User: Which surface does this minibinder cover on its target, a Cro/C1-type HTH DNA-binding domain-containing protein from Lactonifactor?

Target: MINPSAQELLHFFKYTMKLQGLSAVDTAALMGIEPQALCRLLSDTSLTFQQAVCIASALNCQIQVEDKREGGEKEFTCKSYSPFSK

Starting binder: SSIKEKHQEVIDMIVKDYKGKNSKIYKKNGTRIVERPIDKDLKTFVYREKDRIIFEIEDKDKNGEVIKKISLIQYEN

Backbone model:
């Protein structure tokens, strides 16, 4: 779903981190992962949608997707996928 | 706080990150929009809405019809 846009979304995450004054170490801590793992995610153009939602959640952001061929707009949050909390 | 100043700094940084690229800055309904054509059918938009900054990625078909839009939206403080 986000593959054509993954590179631009990764740029947006980096801009959001700068807006909030958060380092990669700070963001990784909010996600409960190692900083090295976050750095790999931020460099990975094959980032999964679930991973993108969890990064966004750590940055106090939501991802909205409107897909006209899928018939709607949807809001996604990290809690909906819970990859970092069970 | 100078939340407007922080938003402007990020917008200025986005504008400066692209050396000689086709970036457009304009107003629509009183809001300054930074538009960047990434590919023929792929554009990004960055703008302020109230106390938030919105990042959008827009994908179009060959007829110019928007078929997918992804938005990154900061939750309210």
């Amino acid at each position: 779903m986000i593959n054509p846009s993954a590179q631009e979304l990764l740029h947006f995450f980096k801009y959001t981190m700068k807006l909030q004054g958060l380092s990669a170490v700070d963001t990784a801590a909010l996600m409960g992962i190692e900083p090295q793992a976050l750095c790999r995610l931020l460099s990975d153009t094959s980032l999964t949608f679930q991973q993108a939602v969890c990064i966004a959640s750590a940055l106090n952001c939501q991802i909205q997707v409107e897909d006209k061929r899928e018939g709607g707009e949807k809001e996604f949050t990290c809690k909906s996928y819970s990859p970092f909390s069970k | 706080s100078s939340i407007k100043e922080k938003h402007q700094e990020v917008i200025d940084m986005i504008v400066k990150d692209y050396k000689g690229k086709n970036s457009k800055i304009y107003k629509k309904n009183g809001t300054r929009i930074v538009e960047r054509p990434i590919d023929k059918d792929l554009k990004t938009f960055v703008y302020r809405e109230k106390d938030r900054i919105i990042f959008e990625i827009e994908d179009k078909d060959k007829n110019g019809e928007v078929i997918k839009k992804i938005s990154l939206i900061q939750y309210e403080n």

Advisor: It covers a target helix bearing F12, Y15 and L19, and pairs backbone to backbone with the target strand around Q62 to E66. All structures and outcomes here are computed, not measured. Each mutant is compared with the template, the best design so far. Swaps are in the binder, and the residues they touch are the target's.

User: What do K6L and K68E do?

Advisor: K6 grazes target L19 to G21, and binder K68 grazes E66 and D67. Predicted binding is about the same, so the template stays. L6 finds no lasting partner and E68 only brushes the strand, suggesting both positions are peripheral.

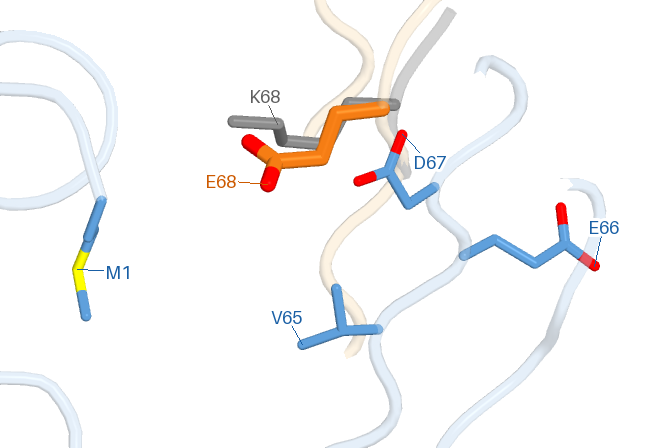
K68E near target V65, E66 and D67, with the old side chain gray, the new orange and target residues blue. These views use one predicted model apiece and draw its polar contacts as dashes; some don't hold up in repeat predictions, and the text doesn't count them.

User: And I57K with Q74M?

Advisor: I57 rests against target S5, E8, L9 and F12, and Q74 against C61. This mutant is predicted to bind far worse. No reliable pose emerges. Burying lysine's charge beside L9 and F12 is a plausible cause, though neither swap is tested alone.

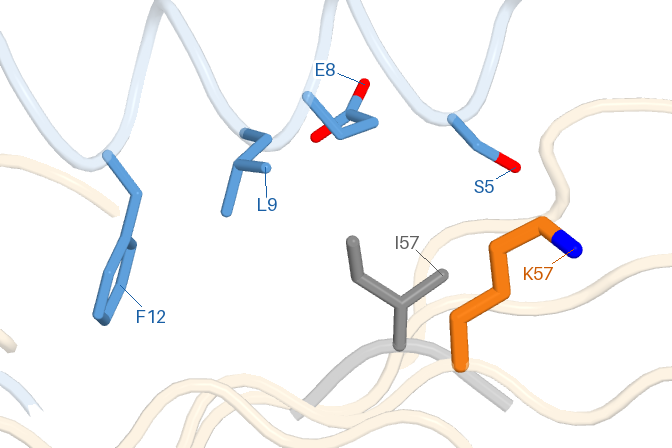
I57K with target S5, E8, L9 and F12.

User: What about I14M and I67P?

Advisor: I14 touches target Y15, while I67 touches R69 and makes a backbone hydrogen bond with target K68. The pair is predicted to bind more weakly. M14 adds F12, and P67 keeps the bond but loses R69. Proline may strain the pairing strand, but methionine could also contribute.

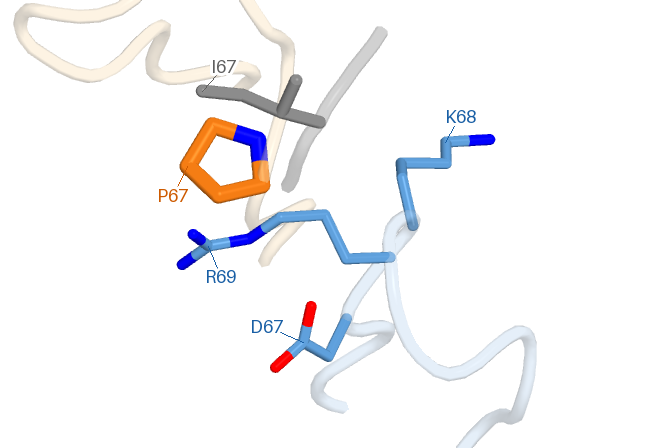
I67P beside target D67, K68 and R69.

User: How do F55Q and K69N fare?

Advisor: F55 lies against target F12 and Y15, and K69 pairs with E66's backbone. The mutant is predicted to bind worse. N69 preserves the pairing, while Q55 gives up Y15 and hydrogen-bonds to T16. A polar amide probably replaces aromatic packing poorly.

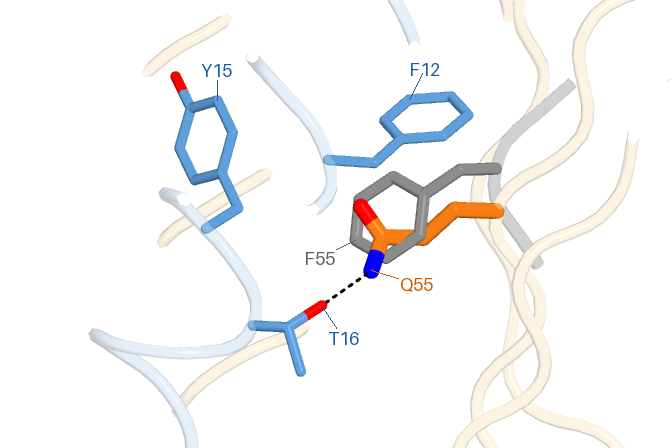
F55Q with target F12, Y15 and T16.

User: What happens with H7Y and I38V?

Advisor: H7 meets target L19, and I38 meets E8. This mutant is predicted to bind better and becomes the template. Both contacts persist, while binder I3 reaches L19 and binder E9 forms a salt bridge with K18. The binder helix may sit more snugly, though neither swap can be credited alone.

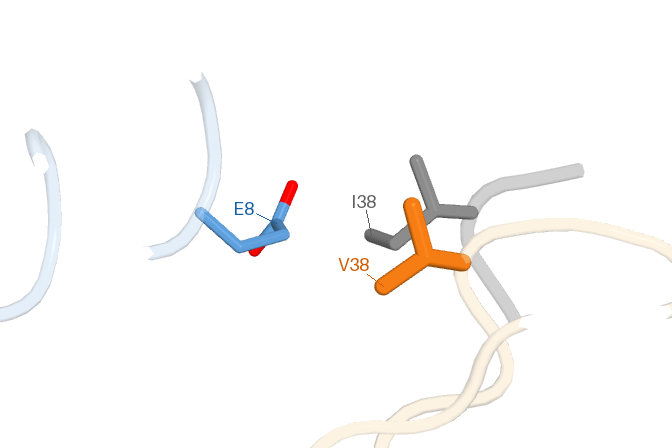
I38V beside target E8.

User: And I14V with K69R?

Advisor: I14 leans on target Y15, and K69 bonds to E66's backbone. Predicted binding is essentially unchanged, so neither swap is kept. Both contacts survive, although the arginine nears positive target K68. Backbone pairing probably depends little on this side chain.

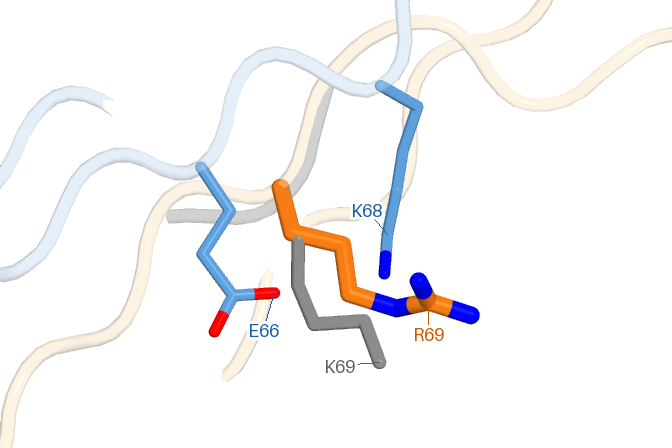
K69R near target E66 and K68.

User: What if I14M comes with L42I?

Advisor: I14 contacts target Y15, and L42 contacts P4. The combination is predicted to bind more weakly. The new residues keep those partners, so the contacts leave this unexplained.

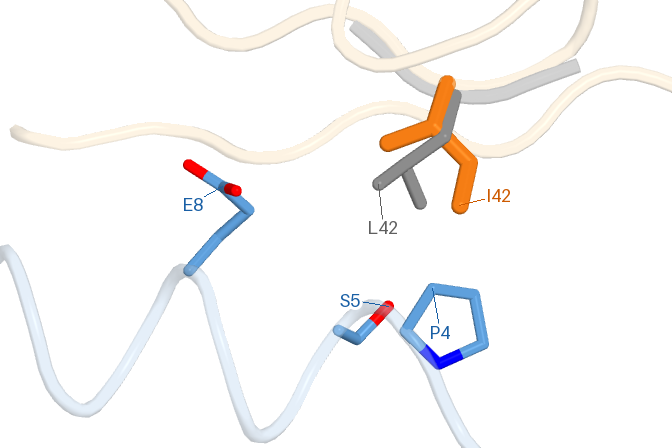
L42I with target P4, S5 and E8.

User: How about K68R and Y75K?

Advisor: Binder K68 sits near target R69, and Y75 hydrogen-bonds to Q62. This mutant is predicted to bind worse. R68 reaches S5 and D67 but stays near R69's like charge, and K75 lies along N60 to Q62. Losing binder E9's salt bridge to K18 may outweigh the additions.

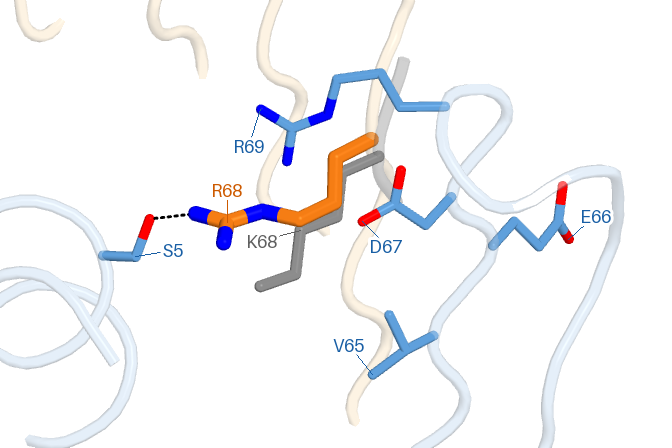
K68R among target S5, D67 and R69.

User: What comes of E9Q and E56Y?

Advisor: E9 pairs with target K18's charge, while E56 skims F12. The mutant is predicted to bind more weakly. Neutral Q9 shifts to L19, and Y56 remains marginal, so the missing salt bridge is the likelier cause.

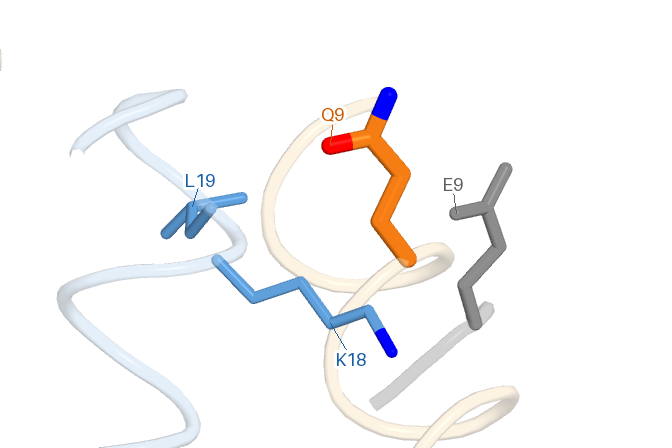
E9Q near target K18 and L19.

User: And I53F with L72H?

Advisor: I53 touches target L19, and L72 nestles among F12, F13, T16, C61 and I63. The pair is predicted to bind much worse. F53 retains L19, while H72 stays in the pocket and hydrogen-bonds to T16. That bond may not repay burying a polar ring, and F53's bulk could add strain.

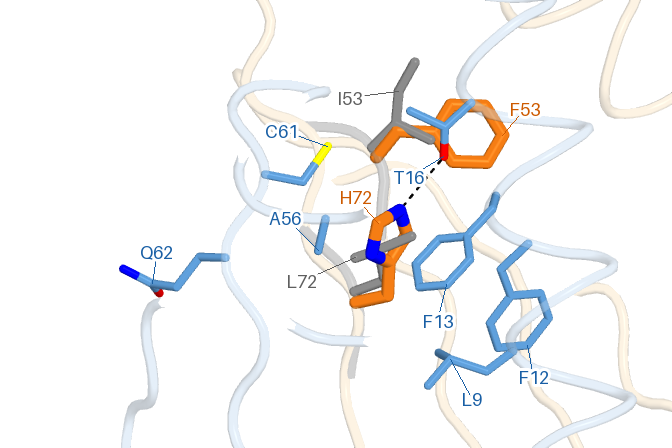
L72H and I53F with target F12, F13, T16 and C61.

User: What do I57F and Y75E do?

Advisor: I57 fits among target S5, E8, L9 and F12, and Y75 bonds to Q62. This mutant is predicted to bind far more weakly. Its placement is too uncertain to read contacts. Phenylalanine may overfill the site, although the glutamate may matter too.

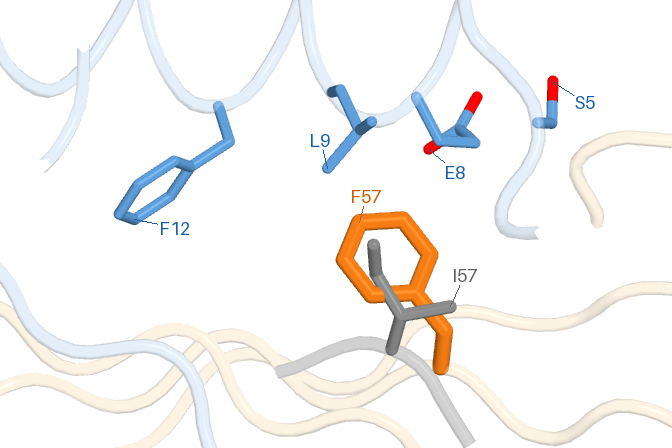
I57F with target S5, E8, L9 and F12.

User: How do L72E and Q74R fare?

Advisor: L72 fills the pocket by target F12 and F13, and Q74 touches L19, Q20 and C61. The mutant is predicted to bind far worse. No dependable pose results. A charge in that oily pocket is the likely problem, consistent with the histidine mutant.

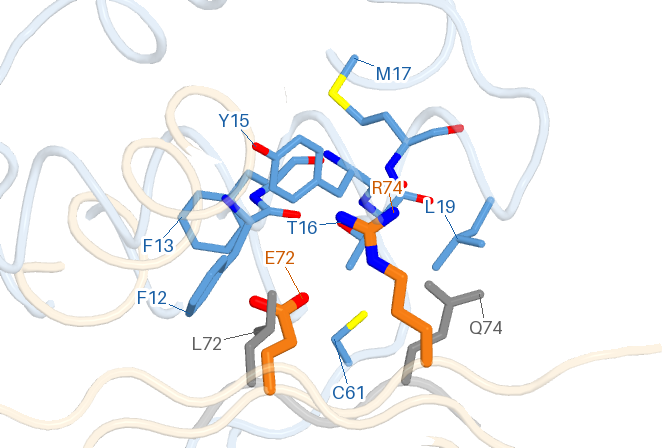
L72E and Q74R laid onto the earlier design's pose, near target F12, F13, L19 and C61.

User: What about L42I with E56V?

Advisor: L42 rests on target P4, and E56 hardly reaches F12. This combination is predicted to bind worse. Those contacts persist, but binder E9 loses K18. Both L42I mutants fare poorly, hinting that branching matters here, though each carries another swap.

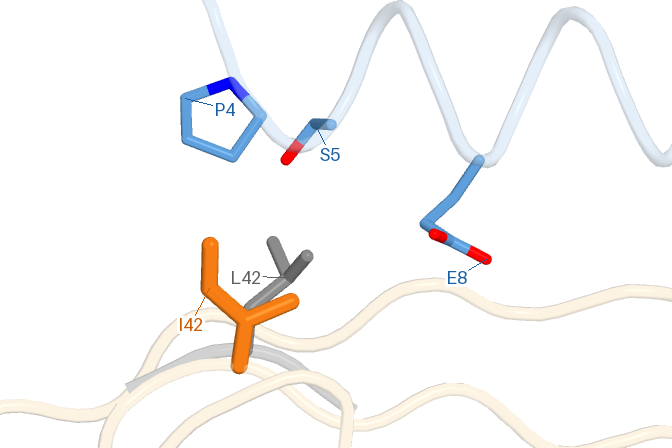
L42I beside target P4, S5 and E8.

User: And I73T with Y75M?

Advisor: I73 pairs with target Q62's backbone and touches Q64, while Y75 hydrogen-bonds to Q62. The mutant is predicted to bind more weakly. M75 lies along N60 to Q62, and T73 keeps the pairing but loses Q64. That lost packing may contribute, as may the loss of binder E9's salt bridge.

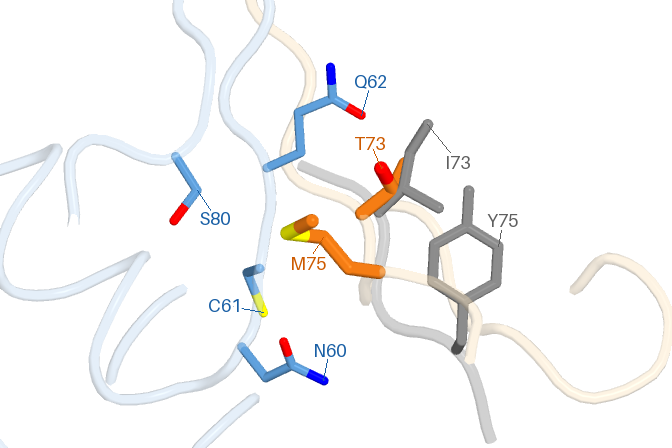
Y75M and I73T near target N60, C61 and Q62, with the old binder laid onto the new pose.

User: What happens with F55L and I73V?

Advisor: F55 spans target F12, Y15, T16 and L19, and I73 meets Q62 and Q64. The pair is predicted to bind much more weakly. L55 retains only F12, and V73 only the backbone bond. The smaller side chains probably leave the interface underfilled.

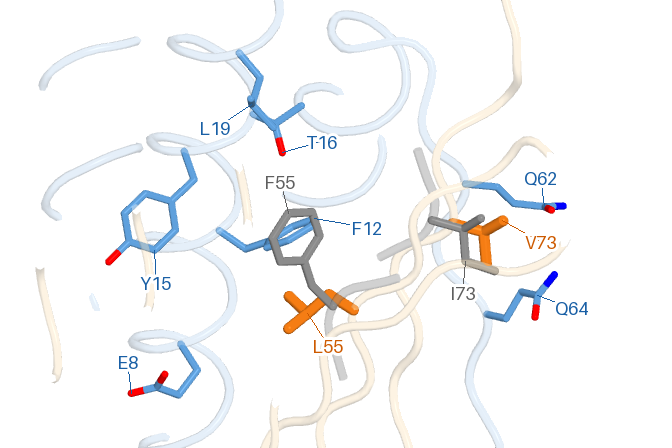
F55L and I73V with target F12, Y15, L19, Q62 and Q64.

User: How about R36T and D59H?

Advisor: R36 forms a salt bridge with target E8, and D59 grazes S5. This mutant is predicted to bind more tightly and becomes the template. T36 has no stable partner, but H59 hydrogen-bonds to S5, and binder D17 engages H11, K14 and Y15. These gains may outweigh the lost bridge, though the swaps' shares are unknown.

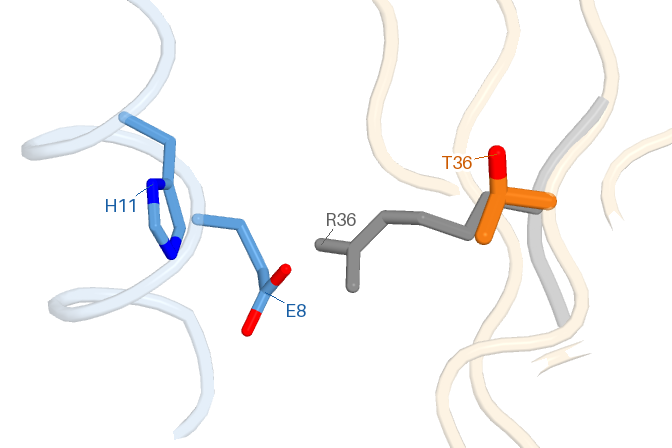
R36T near target E8 and H11.

User: And K68R with S71M?

Advisor: Binder K68 touches target D67, and S71 pairs with Q64's backbone. Predicted binding is about level, and the template stays. R68 meets V65 near positive target R69, while M71 adds packing against Q64. Small gains and repulsion may cancel.

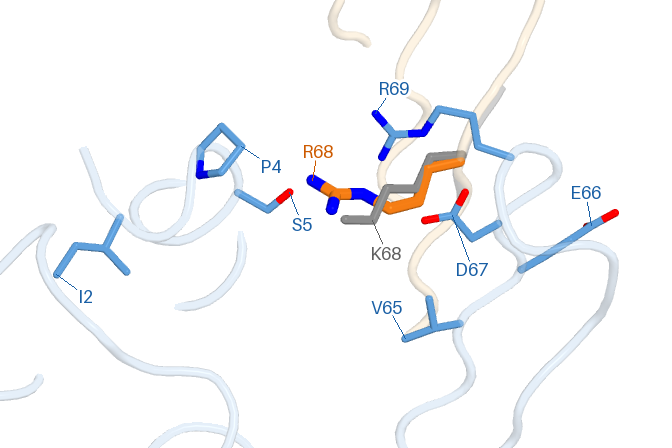
K68R with target V65, D67 and R69.

User: Which design is best overall?

Advisor: The one carrying H7Y, R36T, I38V and D59H. It is predicted to bind far better than the start, with a confidently modelled interface.

Its sequence: SSIKEKYQEVIDMIVKDYKGKNSKIYKKNGTRIVETPVDKDLKTFVYREKDRIIFEIEHKDKNGEVIKKISLIQYEN

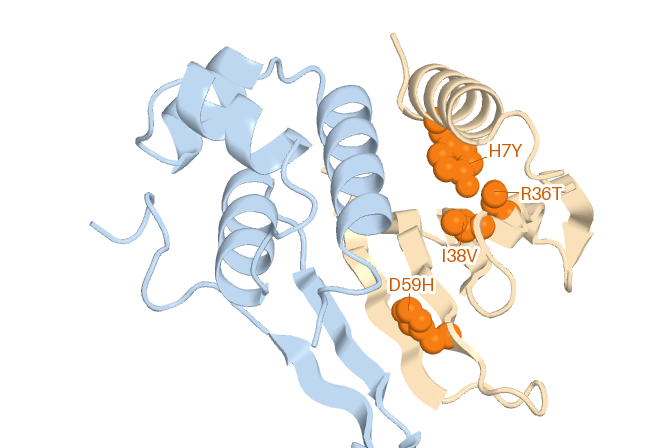
The final complex, with the target pale blue, the binder pale orange and side chains changed from the start as orange spheres.

User: What does this target want from a binder?

Advisor: The predictions favor fitted hydrophobic side chains around target F12: an aromatic at binder position 55, isoleucine at 57 and leucine at 72. They favor backbone pairing through binder positions 67, 69, 71 and 73, with isoleucine at 73 and some freedom at 69 and 71.

On the binder helix, the preferred design covers target L19 and Y15 with Y7, V10 and I14, and sets acidic E9 and D17 opposite target K18 and K14. Nearby on the sheet, binder H59 hydrogen-bonds to target S5.

Because swaps come in pairs, individual causes remain inferences. Still, the predictions argue against polar or charged residues at binder 72, charge or extra bulk at 57, smaller side chains at 55 and 73, proline in the pairing strand, and removing the charge at 9.